# A helical minibinder against a DUF7041 domain

A lysine is the residue that catches the eye at this site. It sits in a loop and supplies the only positive charge on a surface otherwise made largely of nonpolar and small polar side chains, with an acidic edge along the neighbouring helix. The target is a DUF7041 domain-containing protein from Entelegynae, and its sequence here may be just one domain of the protein.

Target sequence: MEEVSEVKIPAFTPSDPSMWFTMLESTFEIAVPKPITTFRTKYNHCFVSLPSETAMSVRDIIISPEKTDPYAQLKSEIISRCGENKTQELLVGEQHLDR

The starting design, an 88-residue minibinder: SLEFYRRNVRDALENLASFLKRKGVSSSVVAAVAAAPPTSEGLRRLKARISKSLGPSMMRRLERMMKVLSLLEEMLEKEEEKEKKKNQ

In silico complex, binder last:
Amino acid sequence: MEEVSEVKIPAFTPSDPSMWFTMLESTFEIAVPKPITTFRTKYNHCFVSLPSETAMSVRDIIISPEKTDPYAQLKSEIISRCGENKTQELLVGEQHLDR
Amino acid sequence: SLEFYRRNVRDALENLASFLKRKGVSSSVVAAVAAAPPTSEGLRRLKARISKSLGPSMMRRLERMMKVLSLLEEMLEKEEEKEKKKNQ
């Protein structure tokens, strides 16, 4: 039997992708038989867990992932493209009012 | 939705139970994790049970997972409250 860690990945949270990544990364830390640490393995678990709509939203990243840290790239783009932009827009507006 | 967060709780508890079992934690604690209801009250009671049952070394390893359980507890509480208001 190989050293592949087995975990049940939390269901994606479309309304709060940042929360989902927090859950996902906790899952990586407690994976058996050993923690999931490599960026490629994290990327693969993330990718297979995405609903079809979310995967289509970031398919350019999935088809051509960067080689150094494809997980960080995918995480950043999912949060940016699929998260609740209304909350971020409100925060940006507040900063704009501050000058 | 309520069922969405309940599914996430079940998955998280399954992972936690597998981890604790692998680490040789008592079968009663592992069973409590695996059987915990996916509700805000269930998670609250489970977190207390885990904190009382596990030593400081294991609790340090579970620090992020305990934060996740607290986040899920909060989200469940909000969804449960919405469900109660609809039934009033």

All the structures and effects on binding described here are computed, and none is measured.

The binder starts out using helices 1 and 4. Helix 1 follows the target's loop: E14 forms a salt bridge with that lysine, target K8, while N8 and N15 hydrogen-bond to the backbone of target A11 and K8. Further along, F19 and R22 cover target I30, V32 and P33. Helix 4 lies against the target's helix, with R64 near its glutamates and V68, L71, L72 and M75 over its methionines. Each step mutates the running best, and its mutations carry forward only if the variant is predicted to be better.

## The binder's loop and helix 4

Step 1 is G55S, and if I had to sum up its predicted effect in a word, it'd be "better". Position 55 lies in a binder loop, where neither glycine nor serine keeps up any contact with the target, so the interface doesn't explain the gain. Serine allows fewer backbone conformations and might steady the loop, but that is a guess. G55S is carried forward.

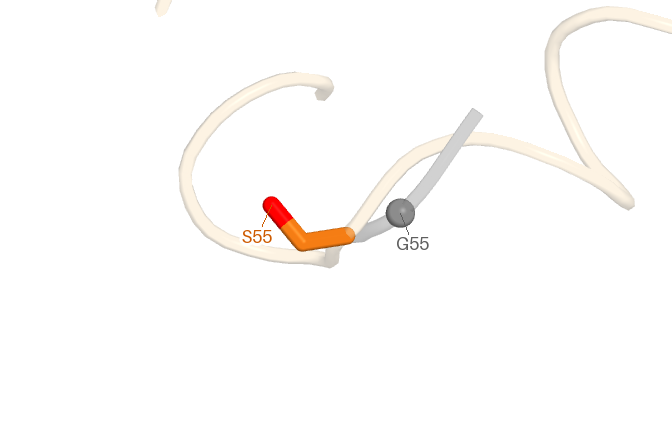
The binder's G55S, with the old side chain gray and the new one orange; target residues, blue in the close-ups, are too distant to appear here. Only one of the repeated predictions is pictured each time, with dashes for its possible hydrogen bonds; the discussion ignores those that don't recur across predictions.

In step 2, if V68K and L71M are applied to helix 4, predicted binding goes down sharply. In the running best, V68 rests on target T22 and M23, and L71 on target M19 and T22. The variant can't be placed reliably on the target, so there are no new contacts to read. I suspect the cost of burying a lysine against a mostly nonpolar patch, although the methionine may contribute too. Neither mutation is kept.

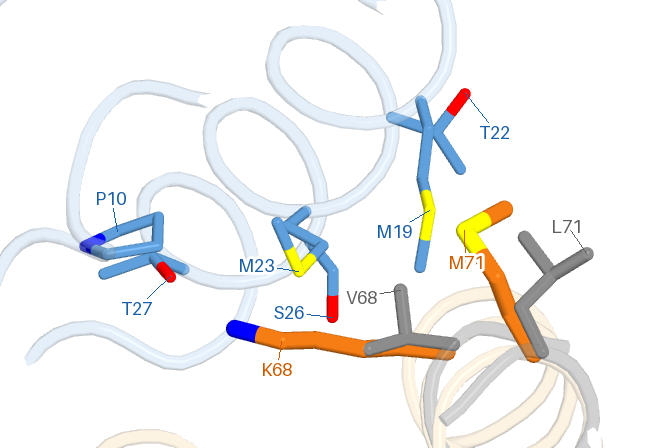
V68K and L71M, laid onto the earlier design's pose, with target M19, T22, M23 and S26 among the residues drawn.

Step 3 pairs R61Q with M65E, and what this does to predicted binding, relative to the running best, is essentially nothing. Position 61 only grazes target E29 with either side chain. M65 lies against target I30 and makes a backbone hydrogen bond to target S26. The glutamate still touches I30 and hydrogen-bonds to S26, but brings its negative charge close to target E29. Elsewhere, E14 loses its salt bridge to target K8, and R64 loses both its bridge to target E25 and its packing against E29. I'd have expected a penalty, so perhaps these charge pairs count for little. The running best is unchanged.

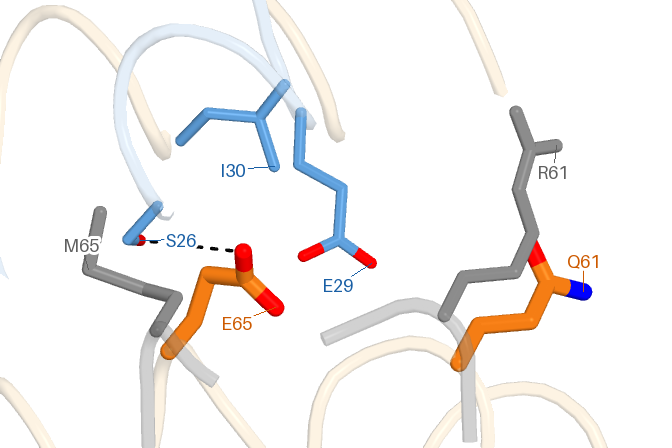
M65E and R61Q beside target S26, E29 and I30.

## Where both helices meet the target

Step 4 brings F19V and L72F, and my short summary of the prediction is "much worse". F19 on helix 1 covers target I30 and V32, while L72 on helix 4 sits against target M19 and M23. With both mutated, no dependable arrangement of the complex emerges. Both positions stay hydrophobic, which points to shape: valine may leave a gap, or the new phenylalanine may crowd the methionines. The pair is dropped.

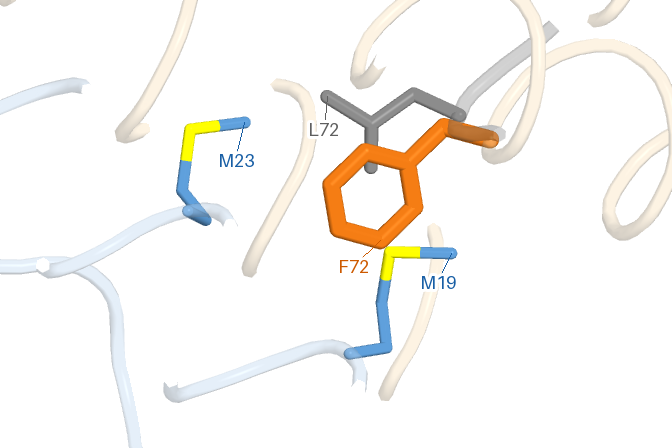
L72F with target M19 and M23.

With E14D and M65L applied in step 5, binding is expected to stay flat. Aspartate is a carbon shorter than glutamate, yet it keeps both the packing and the salt bridge with target K8. Leucine at 65 leans on target S26, giving up the backbone hydrogen bond and the contact with target I30. Binder L16 also comes off I30, and L72 off target M23. The interface seems to absorb these shifts without profiting, and the running best stands.

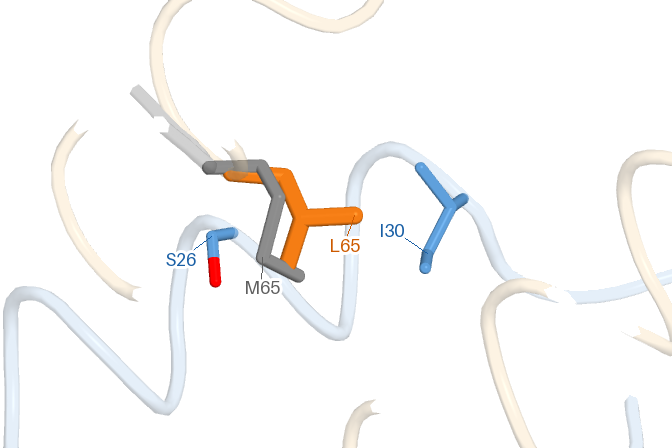
M65L with target S26 and I30.

What step 6, S18L with R64Y, does to modelled binding is reduce it severely. S18 on helix 1 only brushes target V32, whereas R64 lies across target E25, S26 and E29 and forms salt bridges with both glutamates. The variant has no trustworthy position on the target. A rigid, uncharged ring may suit that acidic edge poorly, or leucine may be too large at 18; this step can't separate the two. Both are discarded.

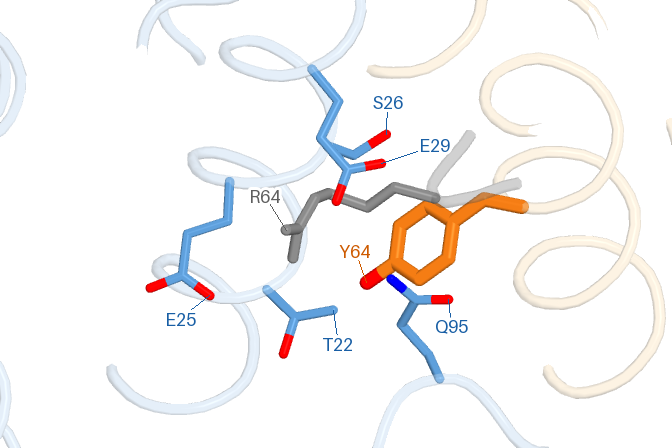
R64Y with target T22, E25, S26, E29 and Q95.

Step 7 combines L16I, R61M, R64L and L71V, and in two words the prediction is "far worse". Beforehand, L16 touches target I30, L71 touches target M19 and T22, and both arginines face the acidic edge, R61 only loosely. Afterwards the binding mode is unresolved. Two positive charges are gone, and two leucines have become beta-branched residues, which are generally less comfortable in a helix. Either could matter, and none of the four is retained.

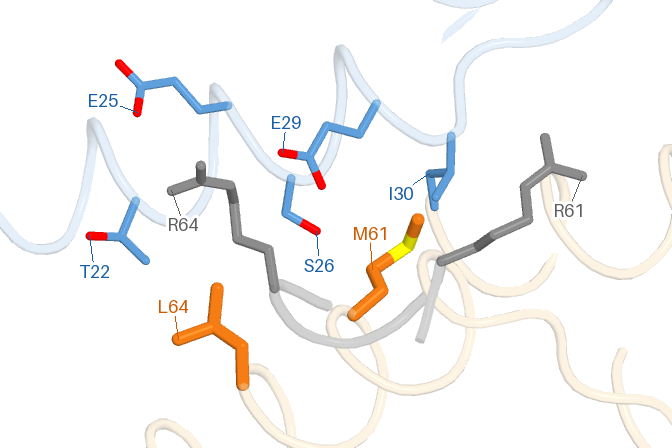
R64L and R61M, superimposed on the earlier design's pose, near target T22, E25, S26, E29 and I30.

If Y5M, E14D, L16A and R64Q go into the binder, as they do in step 8, computed binding falls a long way. The original residues meet target M19 (only just), K8, I30 and the acidic edge, respectively, and the variant again finds no convincing placement. E14D is tolerated in step 5, so I look first to the others. Alanine may not reach target I30, glutamine can't form salt bridges, and position 5 loses its ring, but the blame can't be divided. The running best stays.

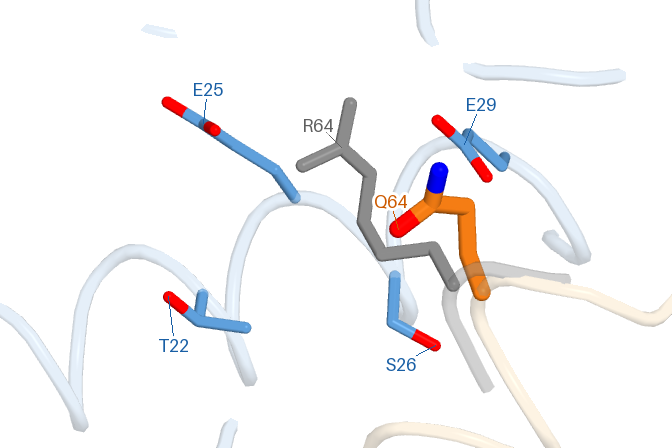
R64Q, laid onto the earlier design's pose, opposite target T22, E25, S26 and E29.

Step 9 is L16F alone, and what it does to predicted binding is reduce it greatly. Leucine contacts target I30, while with phenylalanine the complex no longer settles into a credible arrangement. This time the loss belongs to a single mutation. My inference is that space at 16 is tight, and that the ring disturbs either the fit against I30 or the binder's own helix packing. Leucine remains.

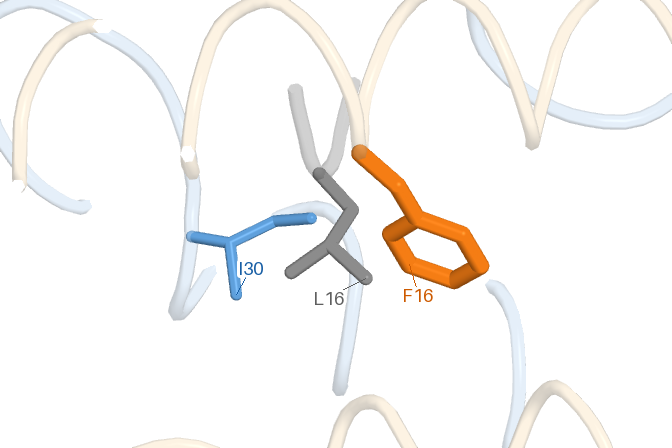
L16F next to target I30.

## The target's acidic edge and lysine loop

For step 10, R64H, my one word for the prediction would be "neutral". Histidine gives up the arginine's salt bridges with target E25 and E29, but it still lies against E29 and hydrogen-bonds to it. Binder M65 also gains packing against target S26. Apparently a polar contact can stand in for the charge pairs here. With no gain, the running best keeps its arginine.

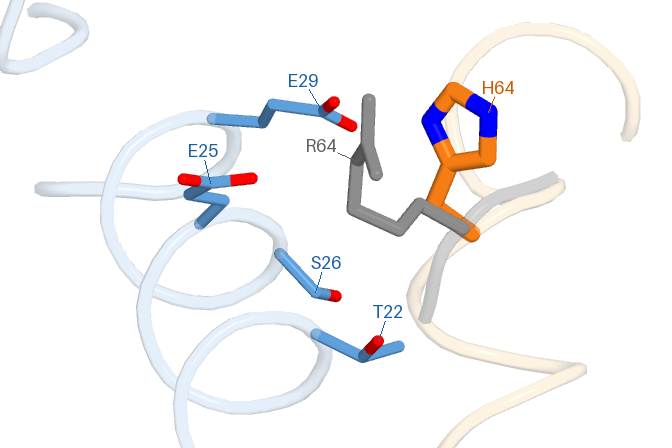
R64H facing target T22, E25, S26 and E29.

If D11V is applied to helix 1 in step 11, predicted binding goes up. Aspartate touches only target K8, with no salt bridge, whereas valine reaches both K8 and target P10. Binder N8 picks up packing against target P10 and A11, although N15 slips off target V7 and L16 off target I30. A lysine's stem and a proline's ring are largely hydrocarbon, so a small nonpolar residue plausibly suits this spot better than a carboxylate. D11V joins G55S in the running best.

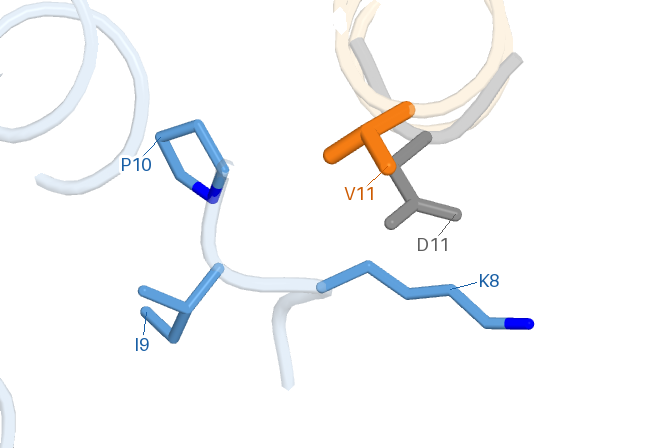
D11V alongside target K8, I9 and P10.

Step 12 tries R64Y by itself, and its effect on computed binding, relative to the new running best, is a large reduction. Tyrosine still lies on target S26 and E29, but the contact with target E25 and the salt bridge to E29 disappear, as does the backbone hydrogen bond from binder M65 to S26. Histidine does without salt bridges, so charge alone is an unlikely explanation. More probably the larger ring fits awkwardly while offering no replacement hydrogen bond. The mutation is rejected, and it may be enough to account for step 6.

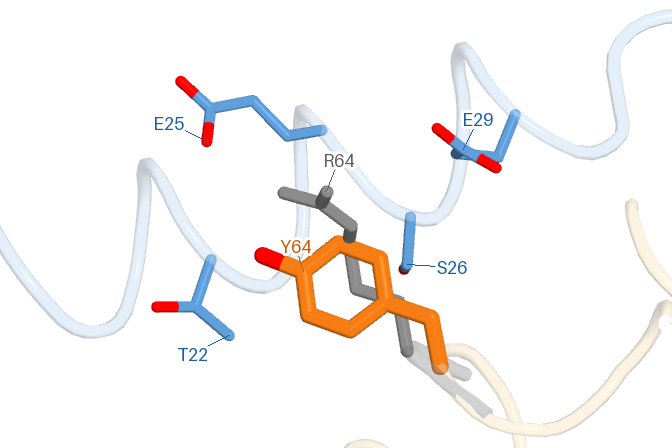
R64Y against target T22, E25, S26 and E29.

Step 13 makes V11L and L72I, and I'd sum up that prediction as "much worse". Leucine at 11 keeps target K8 but loses P10, and isoleucine at 72 keeps target M23 but loses M19. Binder L16 regains target I30, while M65 trades its backbone hydrogen bond to target S26 for packing. Each mutation looks conservative, yet each sheds a nonpolar partner, which suggests that length and branching matter at one or both positions. Neither goes forward.

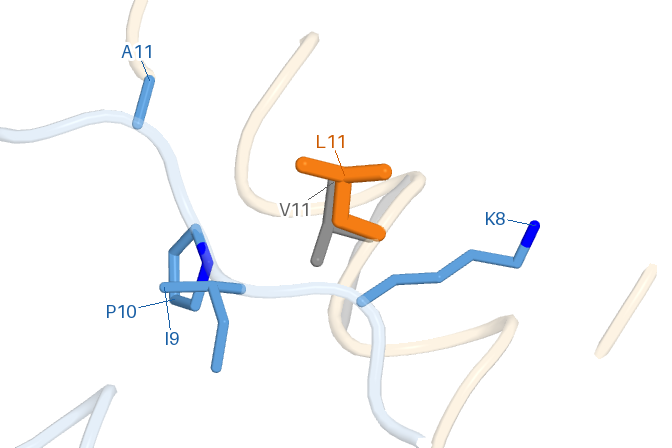
V11L with target K8, I9, P10 and A11.

## Along the target's helix

Apply E14D and M65P in step 14, and binding is predicted to rise. D14 preserves the packing and salt bridge with target K8. P65 stays on target I30 without the backbone hydrogen bond to target S26, while L16 gains contact with I30 and L71 with target T22. Proline is usually unwelcome in a helix, but here it may adjust helix 4 in a way that seats the binder better. Since E14D brings no gain alongside M65L in step 5, I lean toward the proline, though neither mutation is tested alone. Both enter the running best.

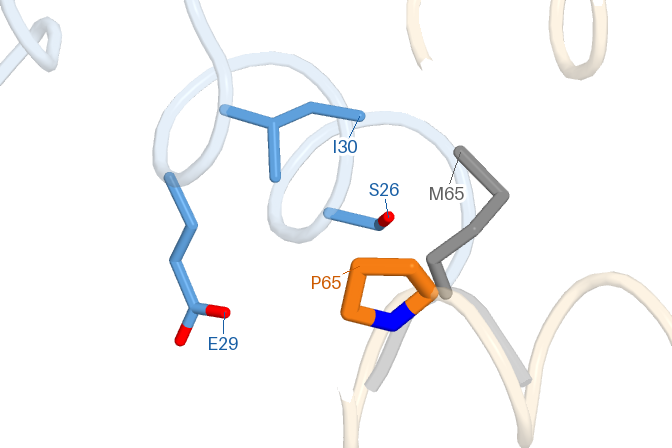
M65P near target S26, E29 and I30.

Step 15 combines Y5W, S18A, R22H and R64K, and what they do to predicted binding is improve it. Y5 by now rests on target M19, and the larger tryptophan spans both M19 and target T13. A18, like the serine, merely skims target V32. H22 keeps the arginine's contacts with target V32 and P33 and adds a hydrogen bond to the P33 backbone. K64 lies on target S26 and E29 without the arginine's salt bridges, while binder F4 comes off target F12 and N8 off target P10. The new contacts at 5 and 22 may outweigh those losses, but the credit belongs to the set, and all four are kept.

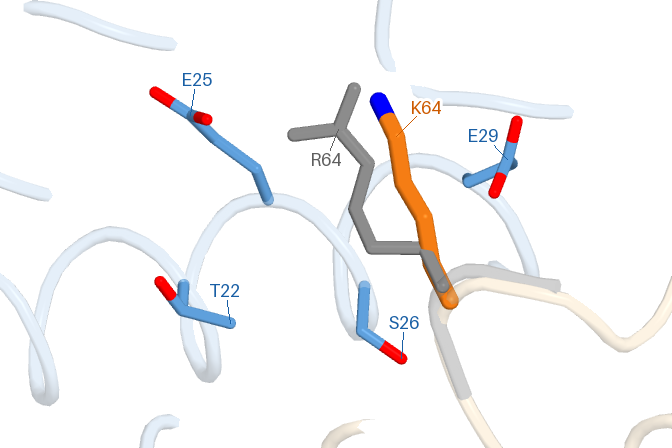
R64K with target T22, E25, S26 and E29.

Step 16 introduces L16K and L71E, and the prediction, put briefly, is "far worse". K16 touches target I30 as the leucine does, and E71 presses on target M19, where L71 only grazes M19 and T22. Binder H22 loses its hydrogen bond to target P33, K64 leaves target S26, and M75 leaves M19. New contacts form from W5, N8 and V68 to target M23, P10 and S26, respectively, but they don't make up the difference. Both mutations put a charge against a nonpolar side chain, and stripping water from either is probably costly. They are not adopted.

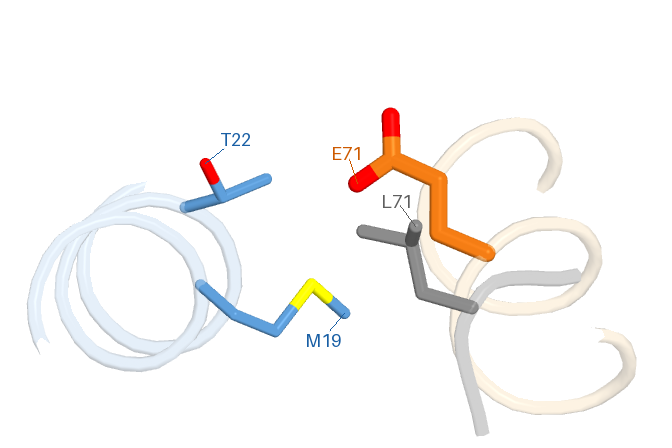
L71E beside target M19 and T22.

## The whole interface

The best design overall comes from step 15 and is predicted to bind far better than the start. It carries Y5W, D11V, E14D, S18A, R22H, G55S, R64K and M65P.

Final sequence: SLEFWRRNVRVALDNLAAFLKHKGVSSSVVAAVAAAPPTSEGLRRLKARISKSLSPSMMRRLEKPMKVLSLLEEMLEKEEEKEKKKNQ

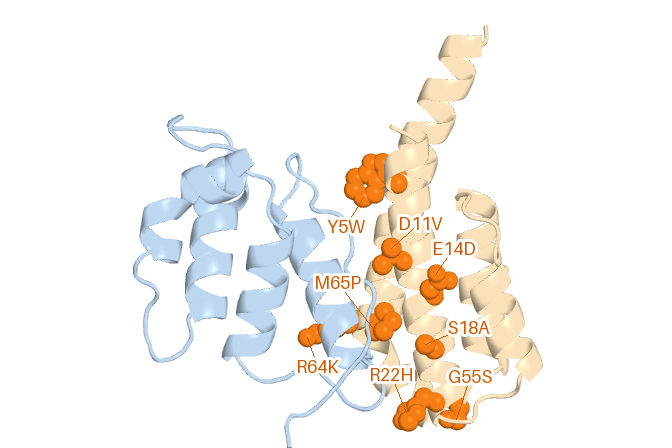
The final complex, with the target pale blue, the binder pale orange and the side chains that differ from the start as orange spheres.

Along the target's lysine loop, the predictions favor a compact nonpolar residue at binder position 11, with valine against target K8 and P10 the clearest single gain at the interface. Either acidic residue at 14 can pair with K8. Binder N8 and N15 hydrogen-bond to the loop's backbone and F4 packs beside them, though none of the three is varied.

Across the target's helix and the loop beyond, they favor closely fitted nonpolar side chains: L16, F19 and P65 around target I30, V68 on target T22 and M23, and W5 and M75 on target M19. At the margins, the best design uses H22 to reach the backbone of target P33, and position 64 appears to accept arginine, histidine or lysine opposite target E29, with a salt bridge optional.

The predictions argue most directly against phenylalanine at 16 and tyrosine at 64. With less certainty, because those mutations come in groups, they also discourage charges at 16, 68 and 71, and reshaping the hydrophobic side chains at 11, 19 and 72.